# A nanobody against signal recognition particle 9 kDa protein

A tyrosine at the end of a β-strand marks this site on signal recognition particle 9 kDa protein, offering both a ring to pack against and a hydroxyl for hydrogen bonding. Beside the strand runs a helix of mixed charged and nonpolar residues.

Target sequence: MPYYQTWEEFARAAEKLYLADPMKVRVVLKYRHCDGNLCIKVTDNAVCLQYKTDQAQDVKKIEKLHGKLMRLMVSKETHSGSMETD

Starting nanobody: QVQLVESGGGLVQPGGSLRLSCAASGFTFSDYDMNWVRQPPGKGLEWVSAISSNGFILYYADSVEGRFTIIRDNDKKMVYLQMTSLKTEDTAVYYCARVKSIELAIQGEGIDPEGQGTQVTVSS

The predicted pose of the binder on its target:
Amino acid sequence: MPYYQTWEEFARAAEKLYLADPMKVRVVLKYRHCDGNLCIKVTDNAVCLQYKTDQAQDVKKIEKLHGKLMRLMVSKETHSGSMETD
Amino acid sequence: QVQLVESGGGLVQPGGSLRLSCAASGFTFSDYDMNWVRQPPGKGLEWVSAISSNGFILYYADSVEGRFTIIRDNDKKMVYLQMTSLKTEDTAVYYCARVKSIELAIQGEGIDPEGQGTQVTVSS
């Protein structure tokens, strides 16, 4: 699986994957202590989107993406008429 | 008074499994990202895993990814660490901990265990 070169392209791809089936999508972050590499993975077990960085501060980017995905999840449930919450 | 009580540790053979539990009280549990950290014999604290307050984002050290699963239950104020395929390198005292910043915790900073921890020993 190739790594996305920019965060913006990664985030756009992750949003599309999430909108296709939000119940299957997982966000997993891996941190390697020996060299400080941070790998952010968004996957539905068939497609795996990856972004790699050596900047620990980029954890804040996944937190921001999380907020966006939560807003999209609420909108989709409202459209379907569901009473479910986040 | 904040309390975090770890349990579920023990002696296990390599390749074995354990499930650690952390019972929380004295704070609004659902407002916090929760972590597992560990202290191997004679070493400092090492961050292991974290879970966001609503459970959507799972964080793992690369050394445990695929073997450990972090789980939370906000209704019961519990955090768990399901460990499988255990290795001798996993031997440590395991603590659960709150963090304000996962960015700092993954670098080993800002981790302040509040409980006694639970001992995991992986030995043949």

None of these binders has been made or assayed, so every structure and binding effect is a prediction. Numbering runs sequentially along each chain and follows no antibody scheme.

At the start, binder L58, Y60 and D62 pair their backbones with the target strand at V27, L29 and Y31. The binder's CDR2 loop leans on target H66, and its CDR3 loop reaches target Y31 and A56. Each candidate makes swaps in the working design, the best binder so far.

## CDR2 and the adjoining strand

Y59S, just after CDR2, and I106F, in CDR3, together rank far worse. Binder Y59 had rested on target L29, and I106 on target Y31. The candidate cannot be placed reliably, and the two effects cannot be separated.

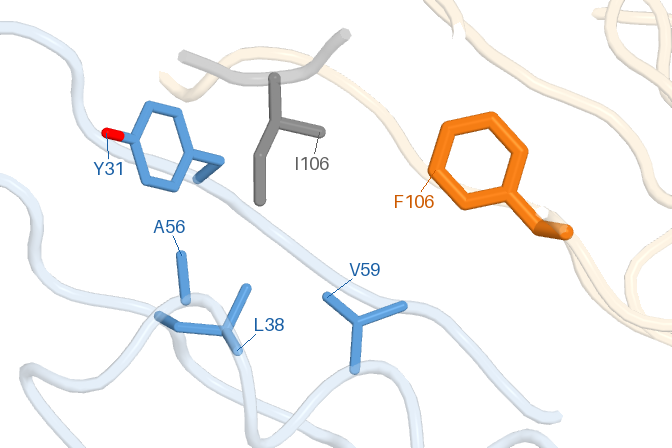
I106F overlaid on the earlier pose, with the old side chain gray, the new one orange, and target Y31, L38, A56 and V59 blue. Here and below, any dashes link polar atoms that lie close in one sampled model; some don't hold up in repeat predictions, and the text doesn't count them.

Y59R alone is a far poorer predicted binder, again without a trustworthy pose. Putting a charge where a ring met target L29 plausibly disturbs a nonpolar patch.

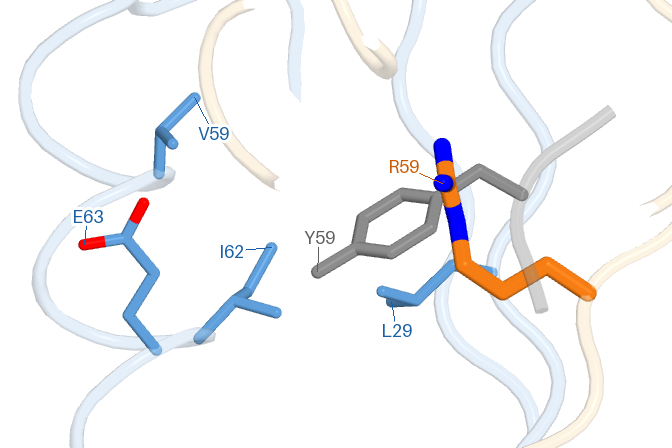
Y59R beside target L29, V59, I62 and E63.

F56V, in CDR2, ranks about the same and is not kept. Valine loses the ring's contact with target Y18 but stays against H66 and adds a backbone hydrogen bond with V27, which may compensate.

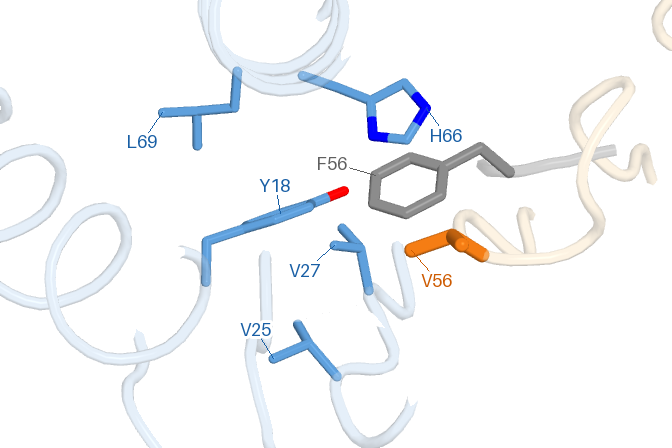
F56V with target Y18, V27 and H66.

N54Q, also in CDR2, ranks far better and becomes the working design. Asparagine grazed target H66 and M70, and the longer glutamine only brushes M70, so its own contacts do not explain the gain. Elsewhere, binder Y59 gains target I62, while binder Y60 gains packing on target R26 and a backbone bond with V27.

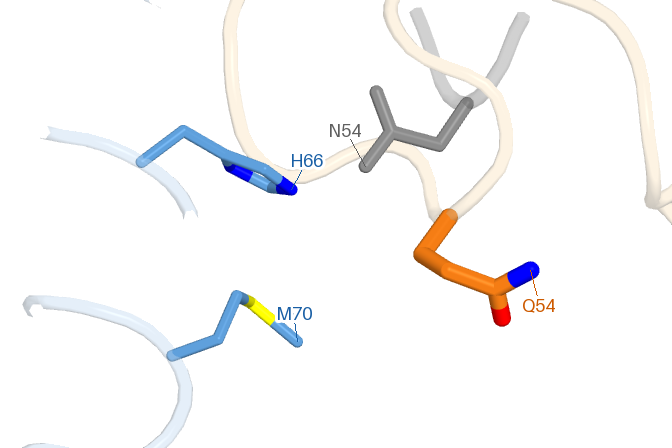
N54Q near target H66 and M70.

Swapping the CDR2 neighbours together, F56H and I57V, gives a far poorer predicted binder. In the working design, F56 lies against target Y18, H66, L69, M70 and M73, whereas the more polar histidine finds no lasting partner. The shorter valine trades target I62 for V27. Either swap could be responsible.

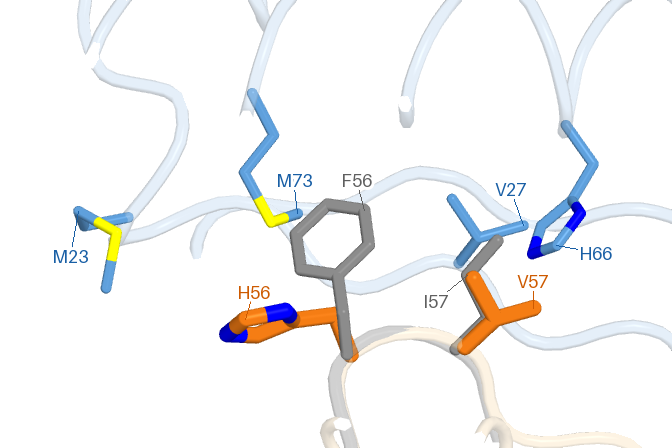
F56H and I57V with target M23, V27, H66 and M73.

## Target Y31 and the strand leading to it

Q107L, in CDR3, ranks far worse. Glutamine packs against target Y31, hydrogen-bonds to it, and makes a backbone hydrogen bond to target H33. Leucine keeps only the packing, suggesting that the polar links matter.

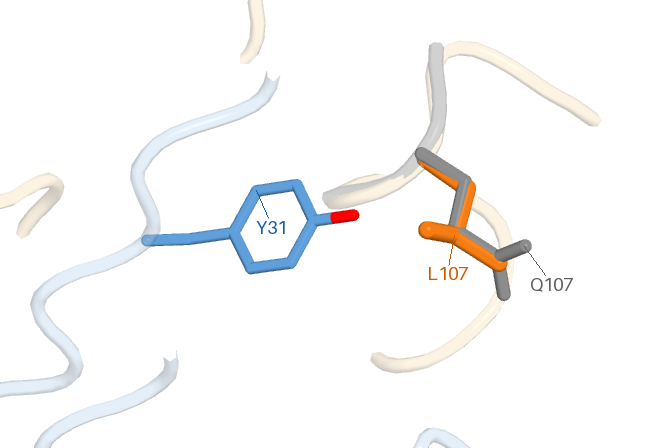
Q107L beside target Y31.

With F56R, the ranking is essentially unchanged, and phenylalanine stays. Arginine gives up most of the ring's packing but hydrogen-bonds to the target backbone at P22 and V25 and lies against M23 and H66. In a shifted pose that includes backbone pairing with target V27, these contacts apparently offset the loss.

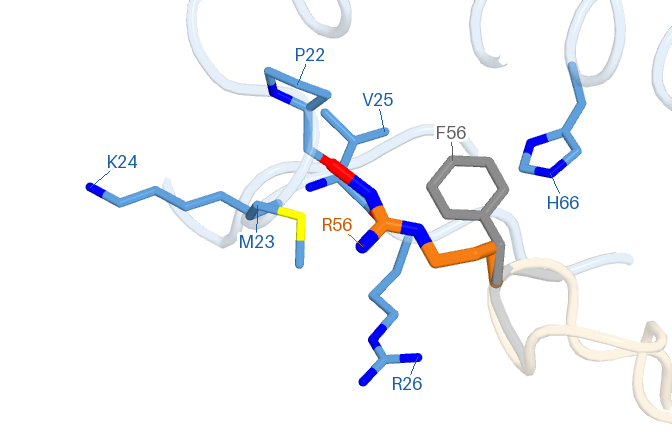
F56R with target P22, M23, V25 and H66.

The candidate carrying F56N and L58E is a far poorer predicted binder. Of the ring's packing partners, asparagine retains only target H66. Glutamate forms a salt bridge with target R26, but the pose shifts and binder W47 leaves target L29. A new charge pair evidently does not guarantee a better interface.

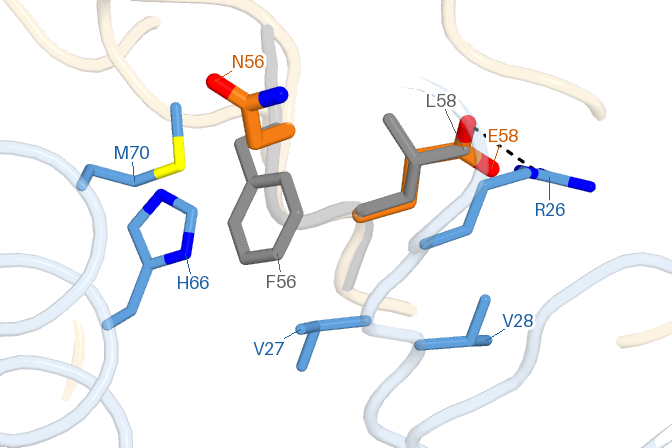
F56N and L58E with target R26, V27 and H66.

I57V with L58V, at the end of CDR2, ranks worse. Binder V57 keeps target H66 but loses I62, while V58 keeps its backbone bond and adds packing on target R26. Binder Y59 also leaves target I62, so thinner coverage of the helix may be the cost.

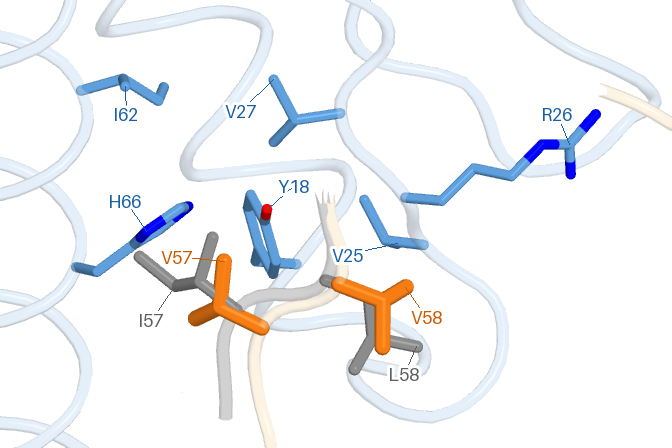
I57V and L58V with target R26, V27, I62 and H66.

L58M yields a far poorer predicted binder. The flexible methionine keeps the backbone bond with target V27, adds one with L29 and touches R26, so its own contacts offer no explanation. The cause may lie farther off, where binder E103 loses target V59 and Q107 loses its hydrogen bond to target Y31.

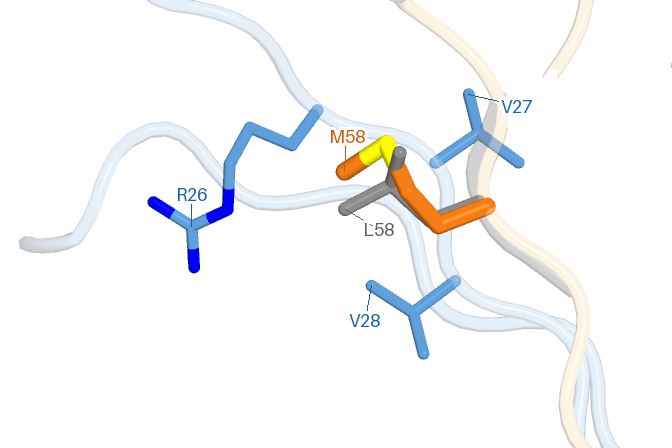
L58M along target R26, V27 and V28.

## CDR3 and the helix face

Y59R combined with I102Y, in CDR3, ranks far worse. Binder Y59 had covered target V27 and I62, and I102 had touched target V59, but now no dependable pose emerges. Y59R alone did the same to the starting design, so it may suffice here.

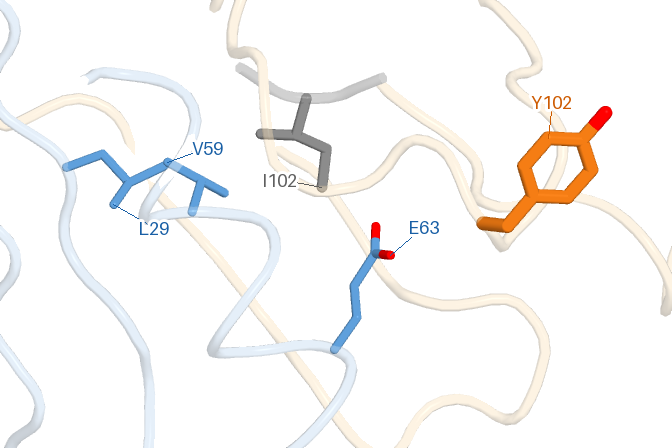
I102Y overlaid on the earlier pose, with target L29, V59 and E63.

Q107W is a far poorer predicted binder. The large indole spreads over target Y31, A56 and V59, but both of glutamine's hydrogen bonds disappear. Extra nonpolar contact seems a poor substitute for them.

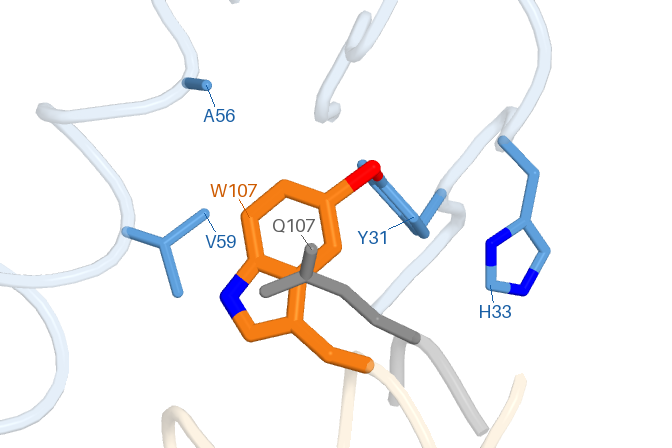
Q107W with target Y31, H33, A56 and V59.

Pairing D31S, in CDR1, with Q107L also ranks far worse. Binder position 31 has no stable contact before or after, and leucine merely skims target Y31, without either hydrogen bond. Given its result alone, Q107L probably accounts for the drop.

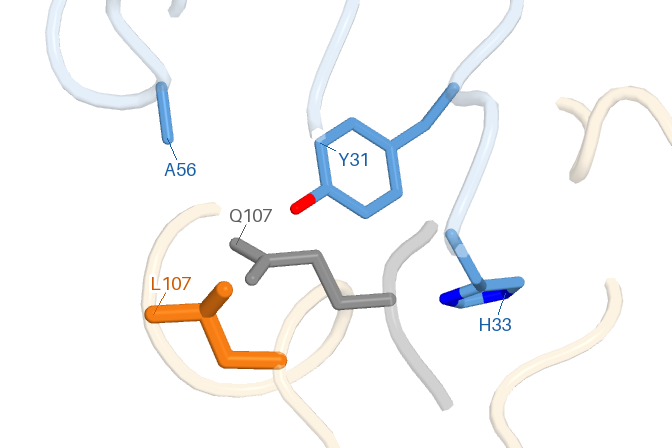
Q107L near target Y31, H33 and A56.

Y59V and the CDR3 swap E103V make a far poorer predicted binder. The small V59 touches target L29 in place of V27 and I62. Binder V103 stays on the helix but loses target Q57 and the salt bridge with K60. The pose also moves, and neither swap is isolated.

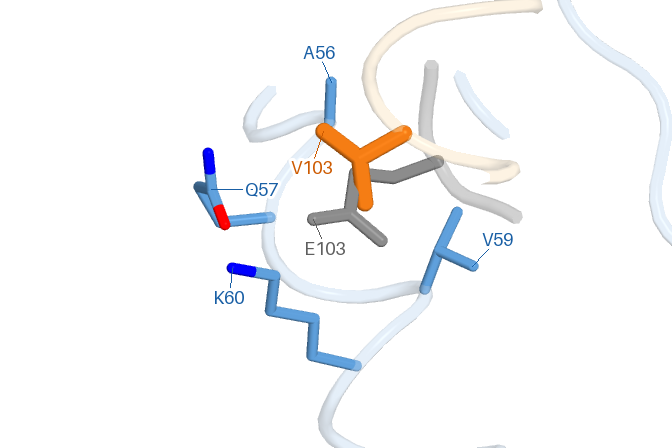
E103V against target A56, Q57, V59 and K60.

L58F with Y59N ranks far worse. Binder L58 had paired with target V27, and Y59 had covered target V27 and I62, but the new pose is too uncertain to read. Losing the tyrosine ring is a plausible cause, consistent with every other swap at 59.

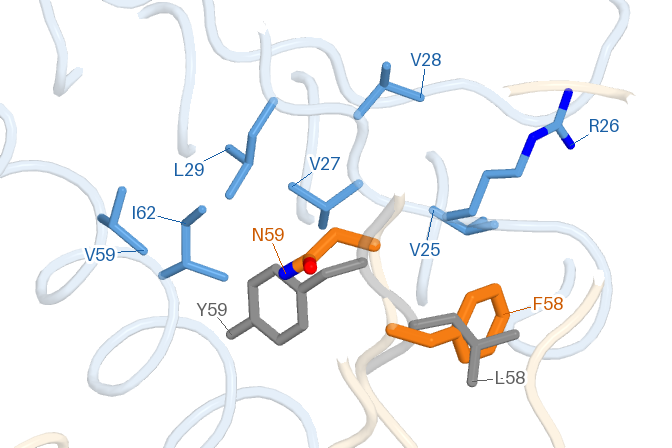
L58F and Y59N overlaid on the earlier pose, with target R26, V27, L29 and I62.

S101D and E103P, both in CDR3, give a poorer predicted binder. Serine had no regular partner, and aspartate now takes over the salt bridge with target K60. Proline keeps target Q57, V59 and K60 but loses A56. Its rigid backbone might contribute to the accompanying shift in pose.

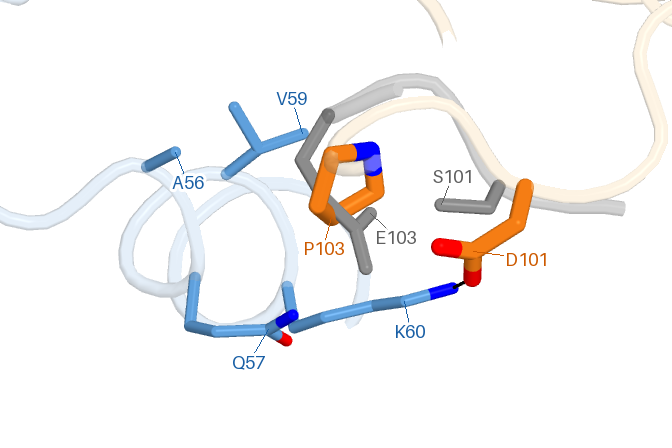
S101D and E103P with target A56, Q57, V59 and K60.

Q107H ranks far worse. Histidine preserves both packing and a hydrogen bond with target Y31, yet lacks the backbone bond to target H33. Leucine and tryptophan lose that bond too, which suggests that glutamine's particular geometry counts beyond its polarity.

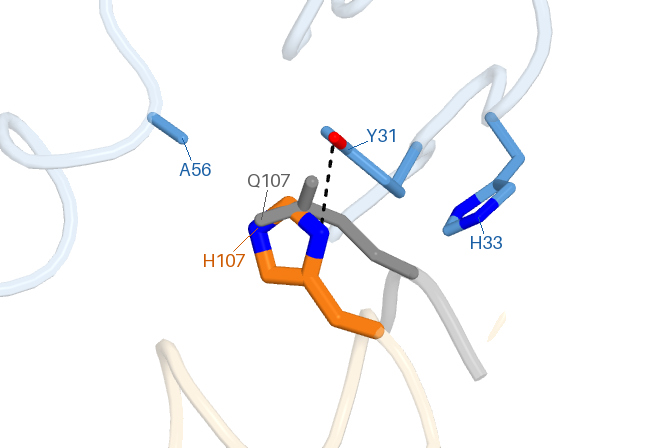
Q107H beside target Y31, H33 and A56.

Q54D in CDR2 with E103L in CDR3 is a far better predicted binder, and both swaps are kept. Where glutamine brushed target M70, aspartate hydrogen-bonds to target H66. Leucine gives up the salt bridge but still covers target A56, Q57, V59 and K60, whose carbon-rich surfaces may suit a nonpolar partner. Binder D33 also no longer sits close to the like-charged target E63. How the gain divides between the swaps is unknown.

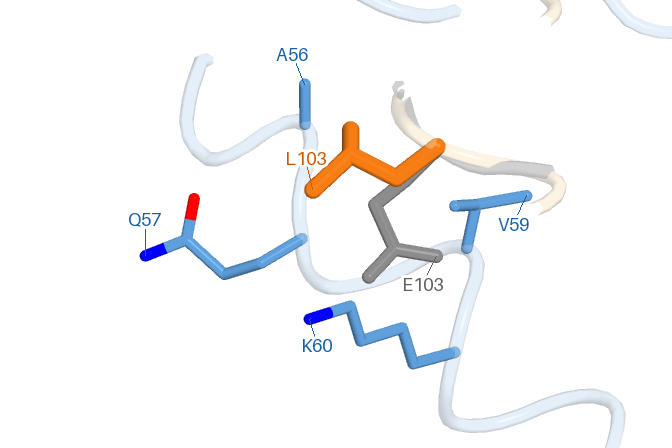
E103L against target A56, Q57, V59 and K60.

## The whole interface

The best design overall carries N54D and E103L relative to the start and is a far better predicted binder, with a confidently modelled interface.

Final nanobody: QVQLVESGGGLVQPGGSLRLSCAASGFTFSDYDMNWVRQPPGKGLEWVSAISSDGFILYYADSVEGRFTIIRDNDKKMVYLQMTSLKTEDTAVYYCARVKSILLAIQGEGIDPEGQGTQVTVSS

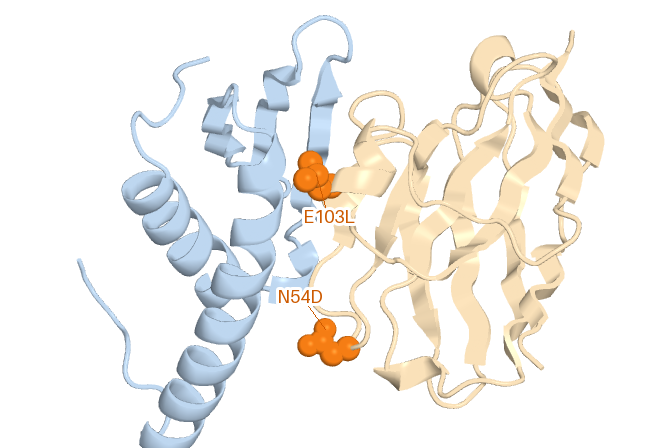
The final complex, with the target pale blue, the binder pale orange, and side chains that differ from the start as orange spheres.

The predictions favor a binder that pairs the backbones of L58, Y60 and D62 with the target strand at V27 and L29, with binder E65 nearby forming salt bridges to target R26 and K41. They favor tyrosine at binder position 59, over target V27 and I62, and glutamine at 107, linked to target Y31 and H33. Along the helix, the preferred combination is a short hydrogen-bond acceptor at 54, facing target H66, and leucine at 103, over target A56 to K60.

Binder position 56 is more tolerant: phenylalanine packs broadly, but valine and arginine rank similarly. The rankings argue against replacing binder Q107, Y59 or L58, even for added contacts, and against shortening I57, although that swap appears only alongside others.